The target is a MerR family transcriptional regulator from Lachnospiraceae, possibly a single domain of it: MNKYSISQTAKILCLPKDTLRYYDKIGLVKPQRGKNKYRYYTDMDLLLMQYVEVMKSAGLSLKEISAILHDTLKHTDESRKNVLDILKNRLKELRNKILFYQEAELLMTRTIQSLNIMSCPNDMEQIDEMIKSLYARRVPSKSDEKRIEGKQNEGYL

The starting design is a 79-residue helical minibinder: MLTEEEKDAIEDIVFDIVMEAGTPEVRRQYLRARGANPDDQDDEAMEAIREESELSGLSEGAPAAAVKRAFAILDRYLP

In silico complex, binder last:
């Protein structure tokens, strides 16, 4: 079994040390302390960190990730239902993003083909319509959500 | 000459002070400056930590000397 310092763990996972400190502080991933009171991470801690980062990439919040990790350990029908509800909702959101990116990939392909062939103006009109369709179904990012919240305070309507 | 462990310990002190004493905006700016994701911050979790804090010299009644040492370190990197 290997033990890693916070600096070694940050290097292995390509994560900032303060991200590791934050996860410890909020109780999401808690490394042990040695006799010198320095944090050390085990191979299991590194694996938990990888689970956290993958779930973040799938769009789960740290609150949802904490619920999944802690409720899975409870092994009750109620905890299992809670984890399933979180995952089912995220799966629906992921499916919507997959459809969006599939259409965007098609748009990119047609645009590249049009530029390579020097196609007529009708190809640009078709591209414009695809852009309008994708924009109407765009899923706002978290950064966009924060900007939208701020602008609601400044100018509703 | 500081070892890597001593540098990590100093960073832990600065981190703890910012998270315990900082406003949400100061904490976000700190995390951004440290290359961490400022959106990871959770004010609800931080409030719970402050209510149950066993470690903070930054709570009401915290030693003034510890606070001064932490900000002196931080000030070396700020104008």
């Amino acid at each position: 079994m290997n033990k890693y310092s916070i600096s070694q763990t940050a290097k292995i996972l390509c994560l900032p040390k303060d991200t590791l400190r934050y996860y410890d502080k909020i109780g999401l991933v808690k490394p042990q302390r040695g006799k010198n009171k320095y944090r050390y991470y085990t191979d299991m801690d590194l694996l938990l960190m990888q689970y956290v980062e993958v779930m973040k990439s799938a769009g789960l919040s740290l609150k949802e990730i904490s619920a999944i990790l802690h409720d899975t350990l409870k092994h009750t029908d109620e905890s299992r239902k809670n984890v399933l509800d979180i995952l089912k909702n995220r799966l629906k959101e992921l499916r919507n993003k997959i459809l969006f990116y599939q259409e965007a990939e098609l748009l990119m392909t047609r645009t590249i083909q049009s530029l390579n062939i020097m196609s007529c103006p009708n190809d640009m009109e078709q591209i414009d319509e695809m852009i309008k369709s994708l924009y109407a179904r765009r899923v706002p990012s978290k950064s966009d959500e924060k900007r939208i919240e701020g602008k609601q305070n400044e100018g509703y309507l | 000459m500081l070892t890597e462990e001593e540098k990590d310990a100093i960073e832990d002190i600065v981190f703890d002070i910012v998270m315990e004493a900082g406003t949400p905006e100061v904490r976000r700016q700190y995390l951004r400056a440290r290359g961490a994701n400022p959106d990871d911050q959770d004010d609800e979790a931080m409030e719970a930590i402050r209510e149950e804090s066993e470690l903070s010299g930054l709570s009401e009644g915290a030693p003034a000397a510890a606070v001064k040492r932490a900000f002196a370190i931080l000030d070396r990197y700020l104008p």

All structures here, and all effects on binding, come from prediction and not from laboratory measurement.

The binder's first helix lays acidic residues against a basic face of the target. Asp8 and Glu11 pair with target Lys17, Glu11 and Asp12 with target Arg21, and Asp16 and Glu20 with target Lys25. Among them, binder Phe15 rests on target Asp18, Arg21, Tyr22 and Lys25. The loop after the second helix runs past target Asp18, Tyr22 and Lys56, and the third helix brings Ala45, Met46 and Ile49 against the patch around target Tyr22 and Ile26. This design is the first lead, and every substitution is made in the binder.

## Design 1: Ala36→Glu + Glu54→Ser

Loop residue Ala36 rests against target Asp18, while Glu54, in a later loop, has no lasting contact. The modelled interaction gets weaker, and the binder has no reliable placement. A longer side chain, here also an acidic one, may fit poorly beside target Asp18, but the effects of the two substitutions cannot be separated.

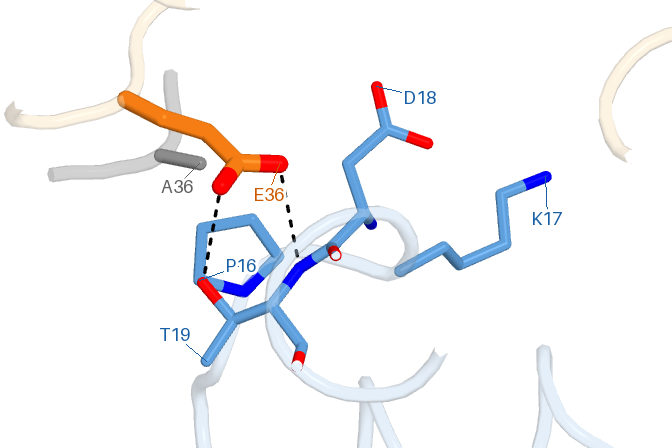
Ala36→Glu near target Pro16, Lys17, Asp18 and Thr19, with the old side chain gray, the new one orange and target residues blue. Only one of the repeated predictions is pictured each time, with dashes for its possible hydrogen bonds; the text follows the consensus of the predictions, so the two can differ.

## Design 2: Met46→Leu

Met46, in the third helix, lies against target Tyr22. The modelled interaction stays about the same. Leucine keeps that contact, suggesting that either hydrophobic side chain can cover the ring. Binder Ala36 and Asp42 pick up target Thr19 and Leu62 respectively, while Asp40 loses its salt bridge to target Lys56.

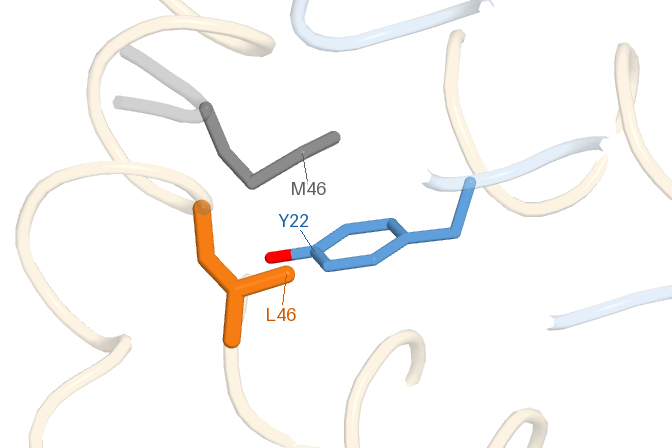
Met46→Leu beside target Tyr22, with the old binder laid onto the new pose.

## Design 3: Asp8→Gln + Gly35→Leu

Asp8, in the first helix, contacts target Ile6, hydrogen-bonds to Ser7, pairs with Lys17 and bonds through its backbone to Arg21. Loop residue Gly35 only grazes target Pro16. Together the substitutions make the modelled interaction much weaker, with no dependable pose. Glutamine cannot form a salt bridge, and leucine restricts a backbone that glycine leaves flexible; either could be responsible.

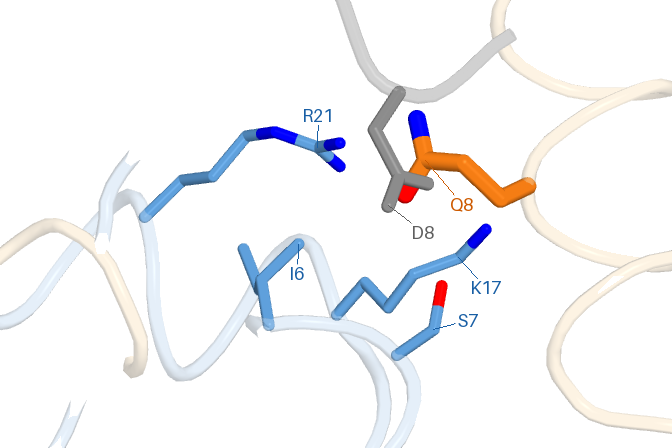
Asp8→Gln with target Ile6, Ser7, Lys17 and Arg21, the variant laid onto the earlier design's pose.

## Design 4: Arg76→Lys

Arg76 sits in the fourth helix, without a consistent target contact. The swap leaves the modelled interaction essentially unchanged. Lysine also stays clear of the target, and although binder Ile49 slips off target Ile26, keeping the charge at this remote position appears to matter little either way.

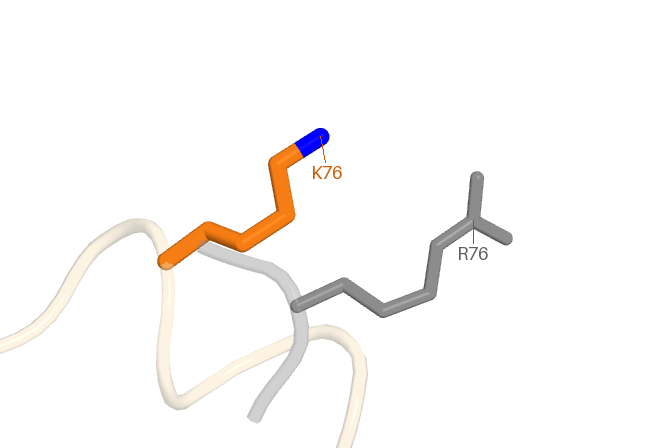
Arg76→Lys, with the old binder laid onto the new pose and no target residue close enough to draw.

## Design 5: Ala36→Ser + Ala70→Ile

Ala36 touches target Asp18, and Ala70, in the fourth helix, is away from the interface. The modelled interaction holds level. Ser36 hydrogen-bonds to target Thr19, including its backbone, and Ile70 makes no regular contact. Serine seems small enough to fit, but new hydrogen bonds need not bring a gain, perhaps because they replace bonds to water.

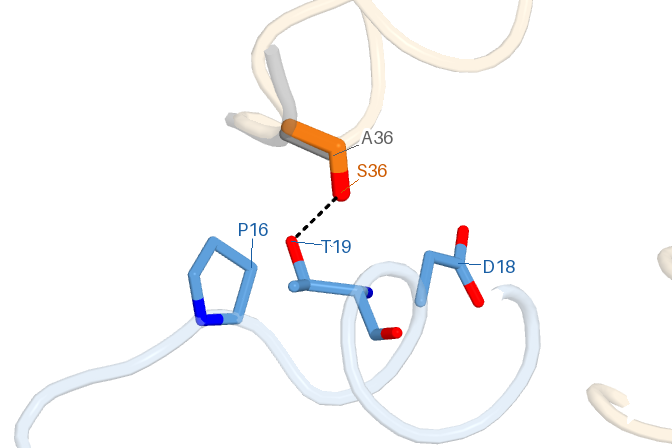
Ala36→Ser near target Pro16, Asp18 and Thr19.

## Design 6: Ala36→Met + Met46→Leu

The old residues lie against target Asp18 and Tyr22 respectively. With both replaced, the modelled interaction gets weaker and the binder's position becomes uncertain. Since Met46→Leu alone is neutral, suspicion falls on Met36, probably too large for its place.

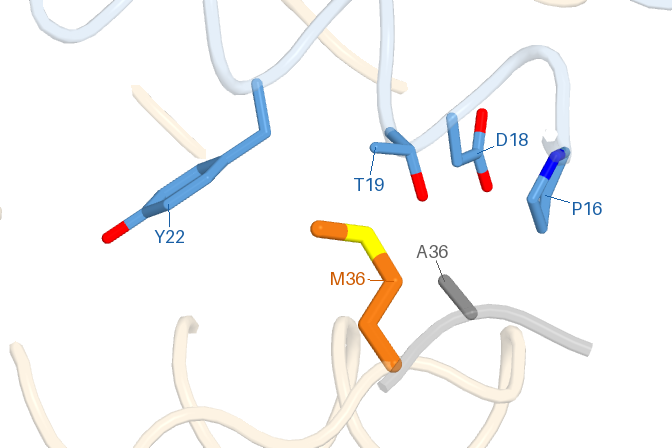
Ala36→Met near target Pro16, Asp18, Thr19 and Tyr22.

## Design 7: Glu20→Asp

Glu20, in the first helix, forms a salt bridge with target Lys25. Shortening it makes no appreciable difference to the modelled interaction. Aspartate keeps the bridge, presumably because the flexible lysine can reach either acid.

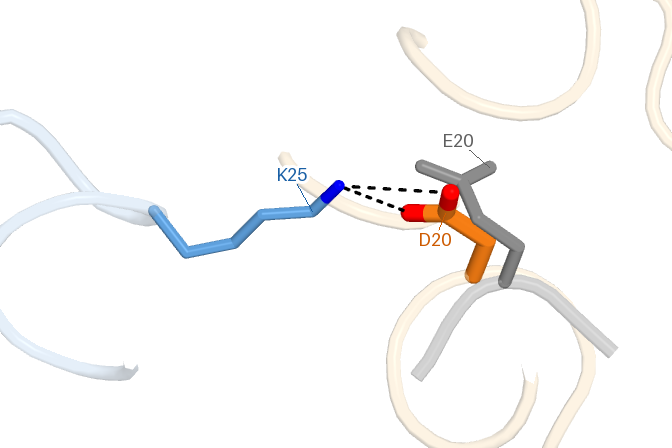
Glu20→Asp beside target Lys25.

## Design 8: Asn37→Ser

Loop residue Asn37 just brushes target Thr19. The modelled interaction is again about level. Serine has no lasting contact, while neighbouring Ala36 now meets target Thr19, so the asparagine probably contributes little. The starting design remains the current lead.

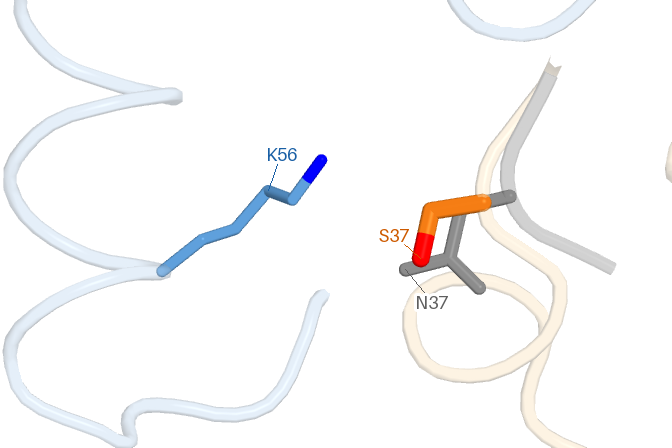
Asn37→Ser, shown with target Lys56.

## Design 9: Ala45→Ile

Ala45, in the third helix, sits against target Ile26. The modelled interaction gets stronger. Ile45 has the same partner, and its larger, branched side chain probably buries more of that hydrophobic surface than a methyl group can. This design becomes the current lead.

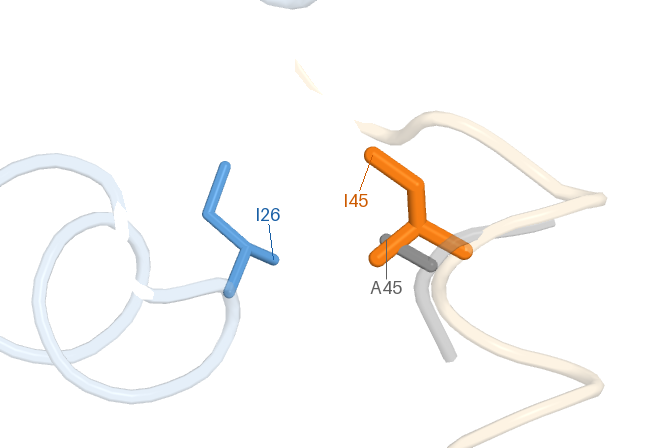
Ala45→Ile beside target Ile26.

## Design 10: Asp40→Asn

In the current lead, loop residue Asp40 pairs with target Lys56, lies against target Tyr22 and Leu62, and bonds to that tyrosine through its backbone. The modelled interaction becomes much weaker, and no trustworthy pose emerges. Asparagine has nearly the same shape, which points to the lost charge. Design 2 loses the salt bridge without penalty, however, so the aspartate may also help shape the loop.

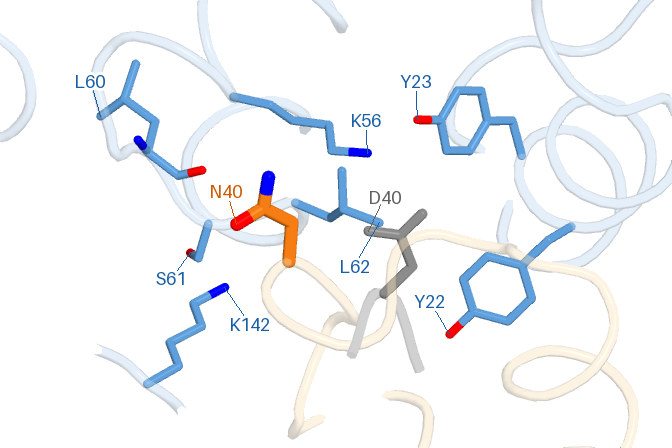
Asp40→Asn with target Tyr22, Lys56 and Leu62 among the residues drawn, the variant laid onto the earlier design's pose.

## Design 11: Gln41→Val

Gln41, in the same loop, makes only glancing contact with target Tyr22. With valine, the modelled interaction gets stronger. The contact stays marginal, though binder Ala36 now reaches target Pro16. The contacts hardly explain the gain; a β-branched residue might steady the loop. Val41 joins Ile45 in the current lead.

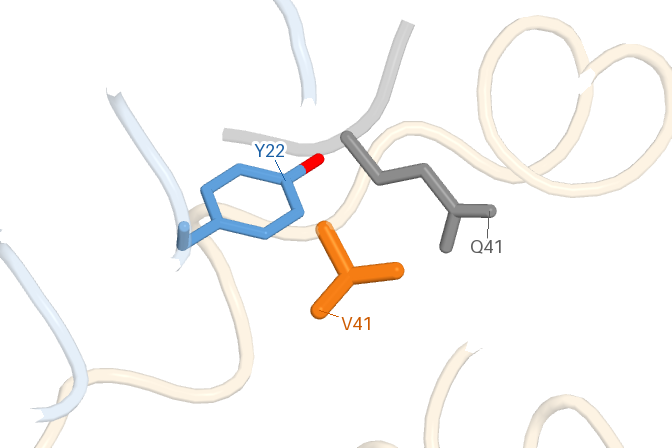
Gln41→Val beside target Tyr22.

## Design 12: Ser56→Ala + Leu74→Tyr

Neither binder Ser56, in a loop, nor Leu74, in the fourth helix, is in regular contact with the target. The pair makes the modelled interaction stronger. The new residues also stay off the target, and binder Ala9 loses a contact with target Tyr38, so the interface offers no explanation. Neither substitution can be credited alone, and both pass into the current lead.

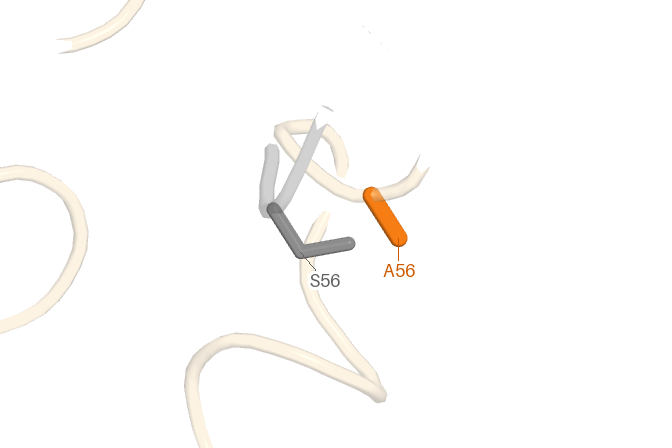
Ser56→Ala, with the old binder laid onto the new pose and no target residue close enough to draw.

## Design 13: Gly35→Ala

Gly35, in the loop after the second helix, lightly touches target Pro16. Adding a methyl group leaves the modelled interaction much weaker, without a reliable pose. The loop probably needs a backbone conformation that glycine adopts most easily. Leu35 could therefore account for the result of design 3, leaving the role of Asp8 unresolved.

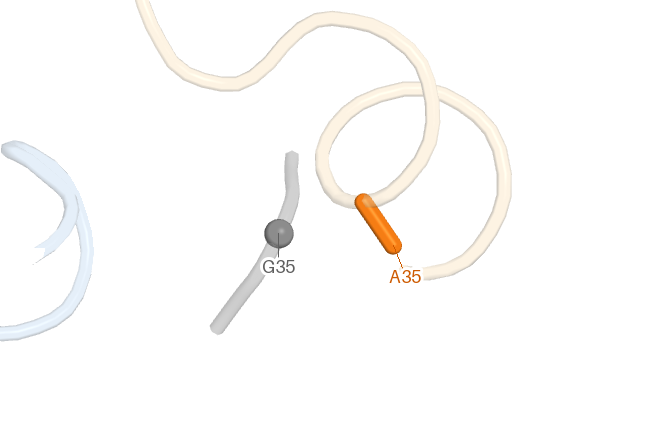
Gly35→Ala, with no target residue close enough to draw.

## Design 14: Glu11→Tyr

Glu11, in the first helix, bridges target Lys17 and Arg21. The modelled interaction gets weaker. Tyrosine only skims target Arg21, binder Asp8 takes up a salt bridge to that arginine, and Glu4 loses its hydrogen bond to target Ser7. A neutral ring seems a poor replacement for an acid between basic residues.

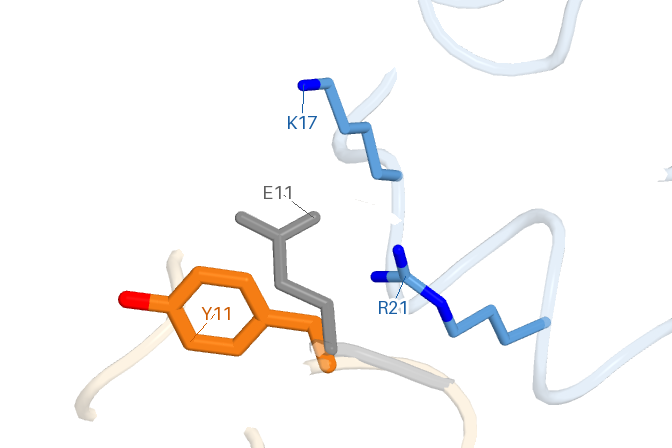
Glu11→Tyr near target Lys17 and Arg21.

## Design 15: Ala36→Leu

Ala36 in the current lead rests on target Asp18. The result is a much weaker modelled interaction. Leucine touches target Pro16 as well as Asp18, and Val41 settles onto target Tyr22, but Asp40 loses both its packing and its backbone hydrogen bond with that tyrosine. The extra bulk probably displaces the loop, in keeping with the glutamate and methionine designs.

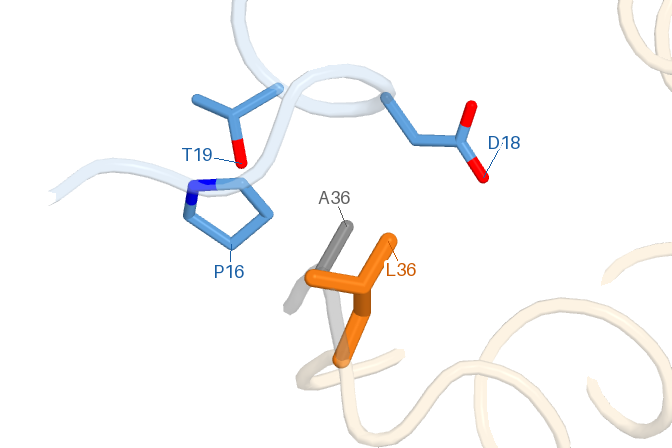
Ala36→Leu near target Pro16, Asp18 and Thr19.

## Design 16: Phe15→Leu

Phe15, in the first helix, spans target Asp18, Arg21, Tyr22 and Lys25. With leucine there, the modelled interaction gets weaker. Of these partners, only Asp18 and Arg21 remain. Binder Asp8 trades its backbone bond to target Arg21 for a salt bridge, Asp12 loses its bridge to that arginine, and Glu4 its bond to target Ser7. The broad ring apparently fills this site and helps seat the helix.

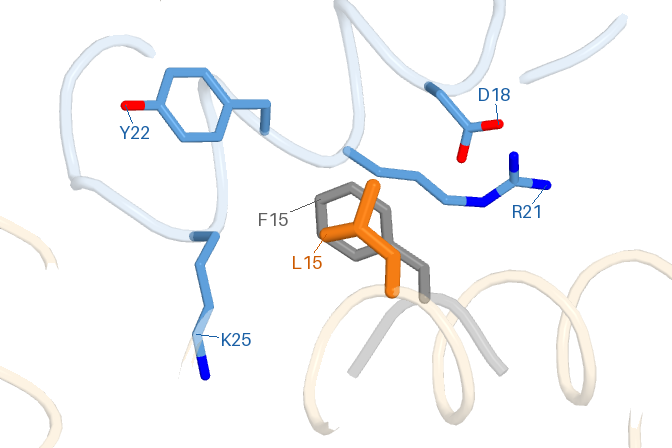
Phe15→Leu among target Asp18, Arg21, Tyr22 and Lys25.

## Design 17: Asp42→Met

Loop residue Asp42 hydrogen-bonds through its backbone to target Tyr22. The modelled interaction gets much weaker, and the binder cannot be placed with confidence. Methionine offers the same backbone atoms, so the contact alone does not explain this. Aspartate may organize the loop ahead of the third helix, as it often does at helix starts.

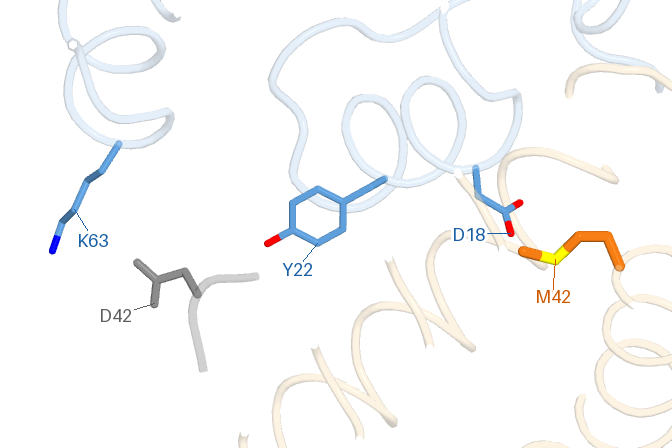
Asp42→Met with target Asp18, Tyr22 and Lys63, the variant laid onto the earlier design's pose.

## What this target wants

The best design overall is design 12, carrying Gln41→Val + Ala45→Ile + Ser56→Ala + Leu74→Tyr: MLTEEEKDAIEDIVFDIVMEAGTPEVRRQYLRARGANPDDVDDEIMEAIREESELAGLSEGAPAAAVKRAFAIYDRYLP

Its modelled interaction is much stronger than that of the start, and its interface is predicted with confidence.

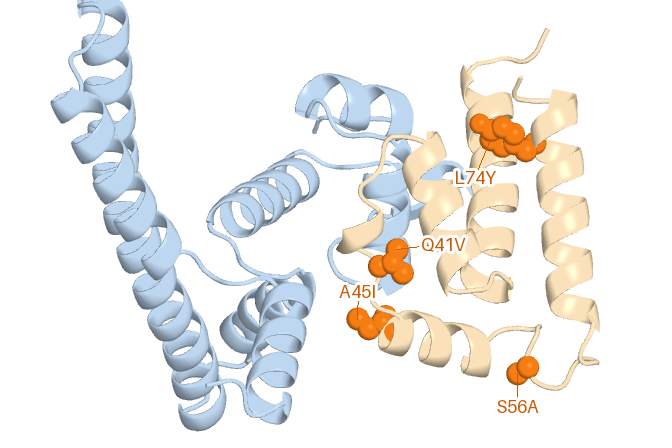
The whole final complex, with the target pale blue, the binder pale orange and the side chains that differ from the start as orange spheres.

The predictions favor an acidic first helix facing target Lys17, Arg21 and Lys25, with glutamate at binder position 11 and either acid at 20. Binder Asp8, Asp12 and Asp16 belong to the same network, though none is tested alone. At position 15, they favor an aromatic ring broad enough to reach target Tyr22 and Lys25. On the third helix they favor hydrophobic side chains: isoleucine over alanine at 45, against target Ile26, and methionine or leucine at 46, against target Tyr22.

In the binder's loop, the predictions favor glycine at 35, a small residue at 36, valine at 41 and aspartate at both 40 and 42. The changes to avoid are a side chain at 35, bulk at 36, loss of the acid at 11, 40 or 42, and trading the ring at 15 for a smaller aliphatic group.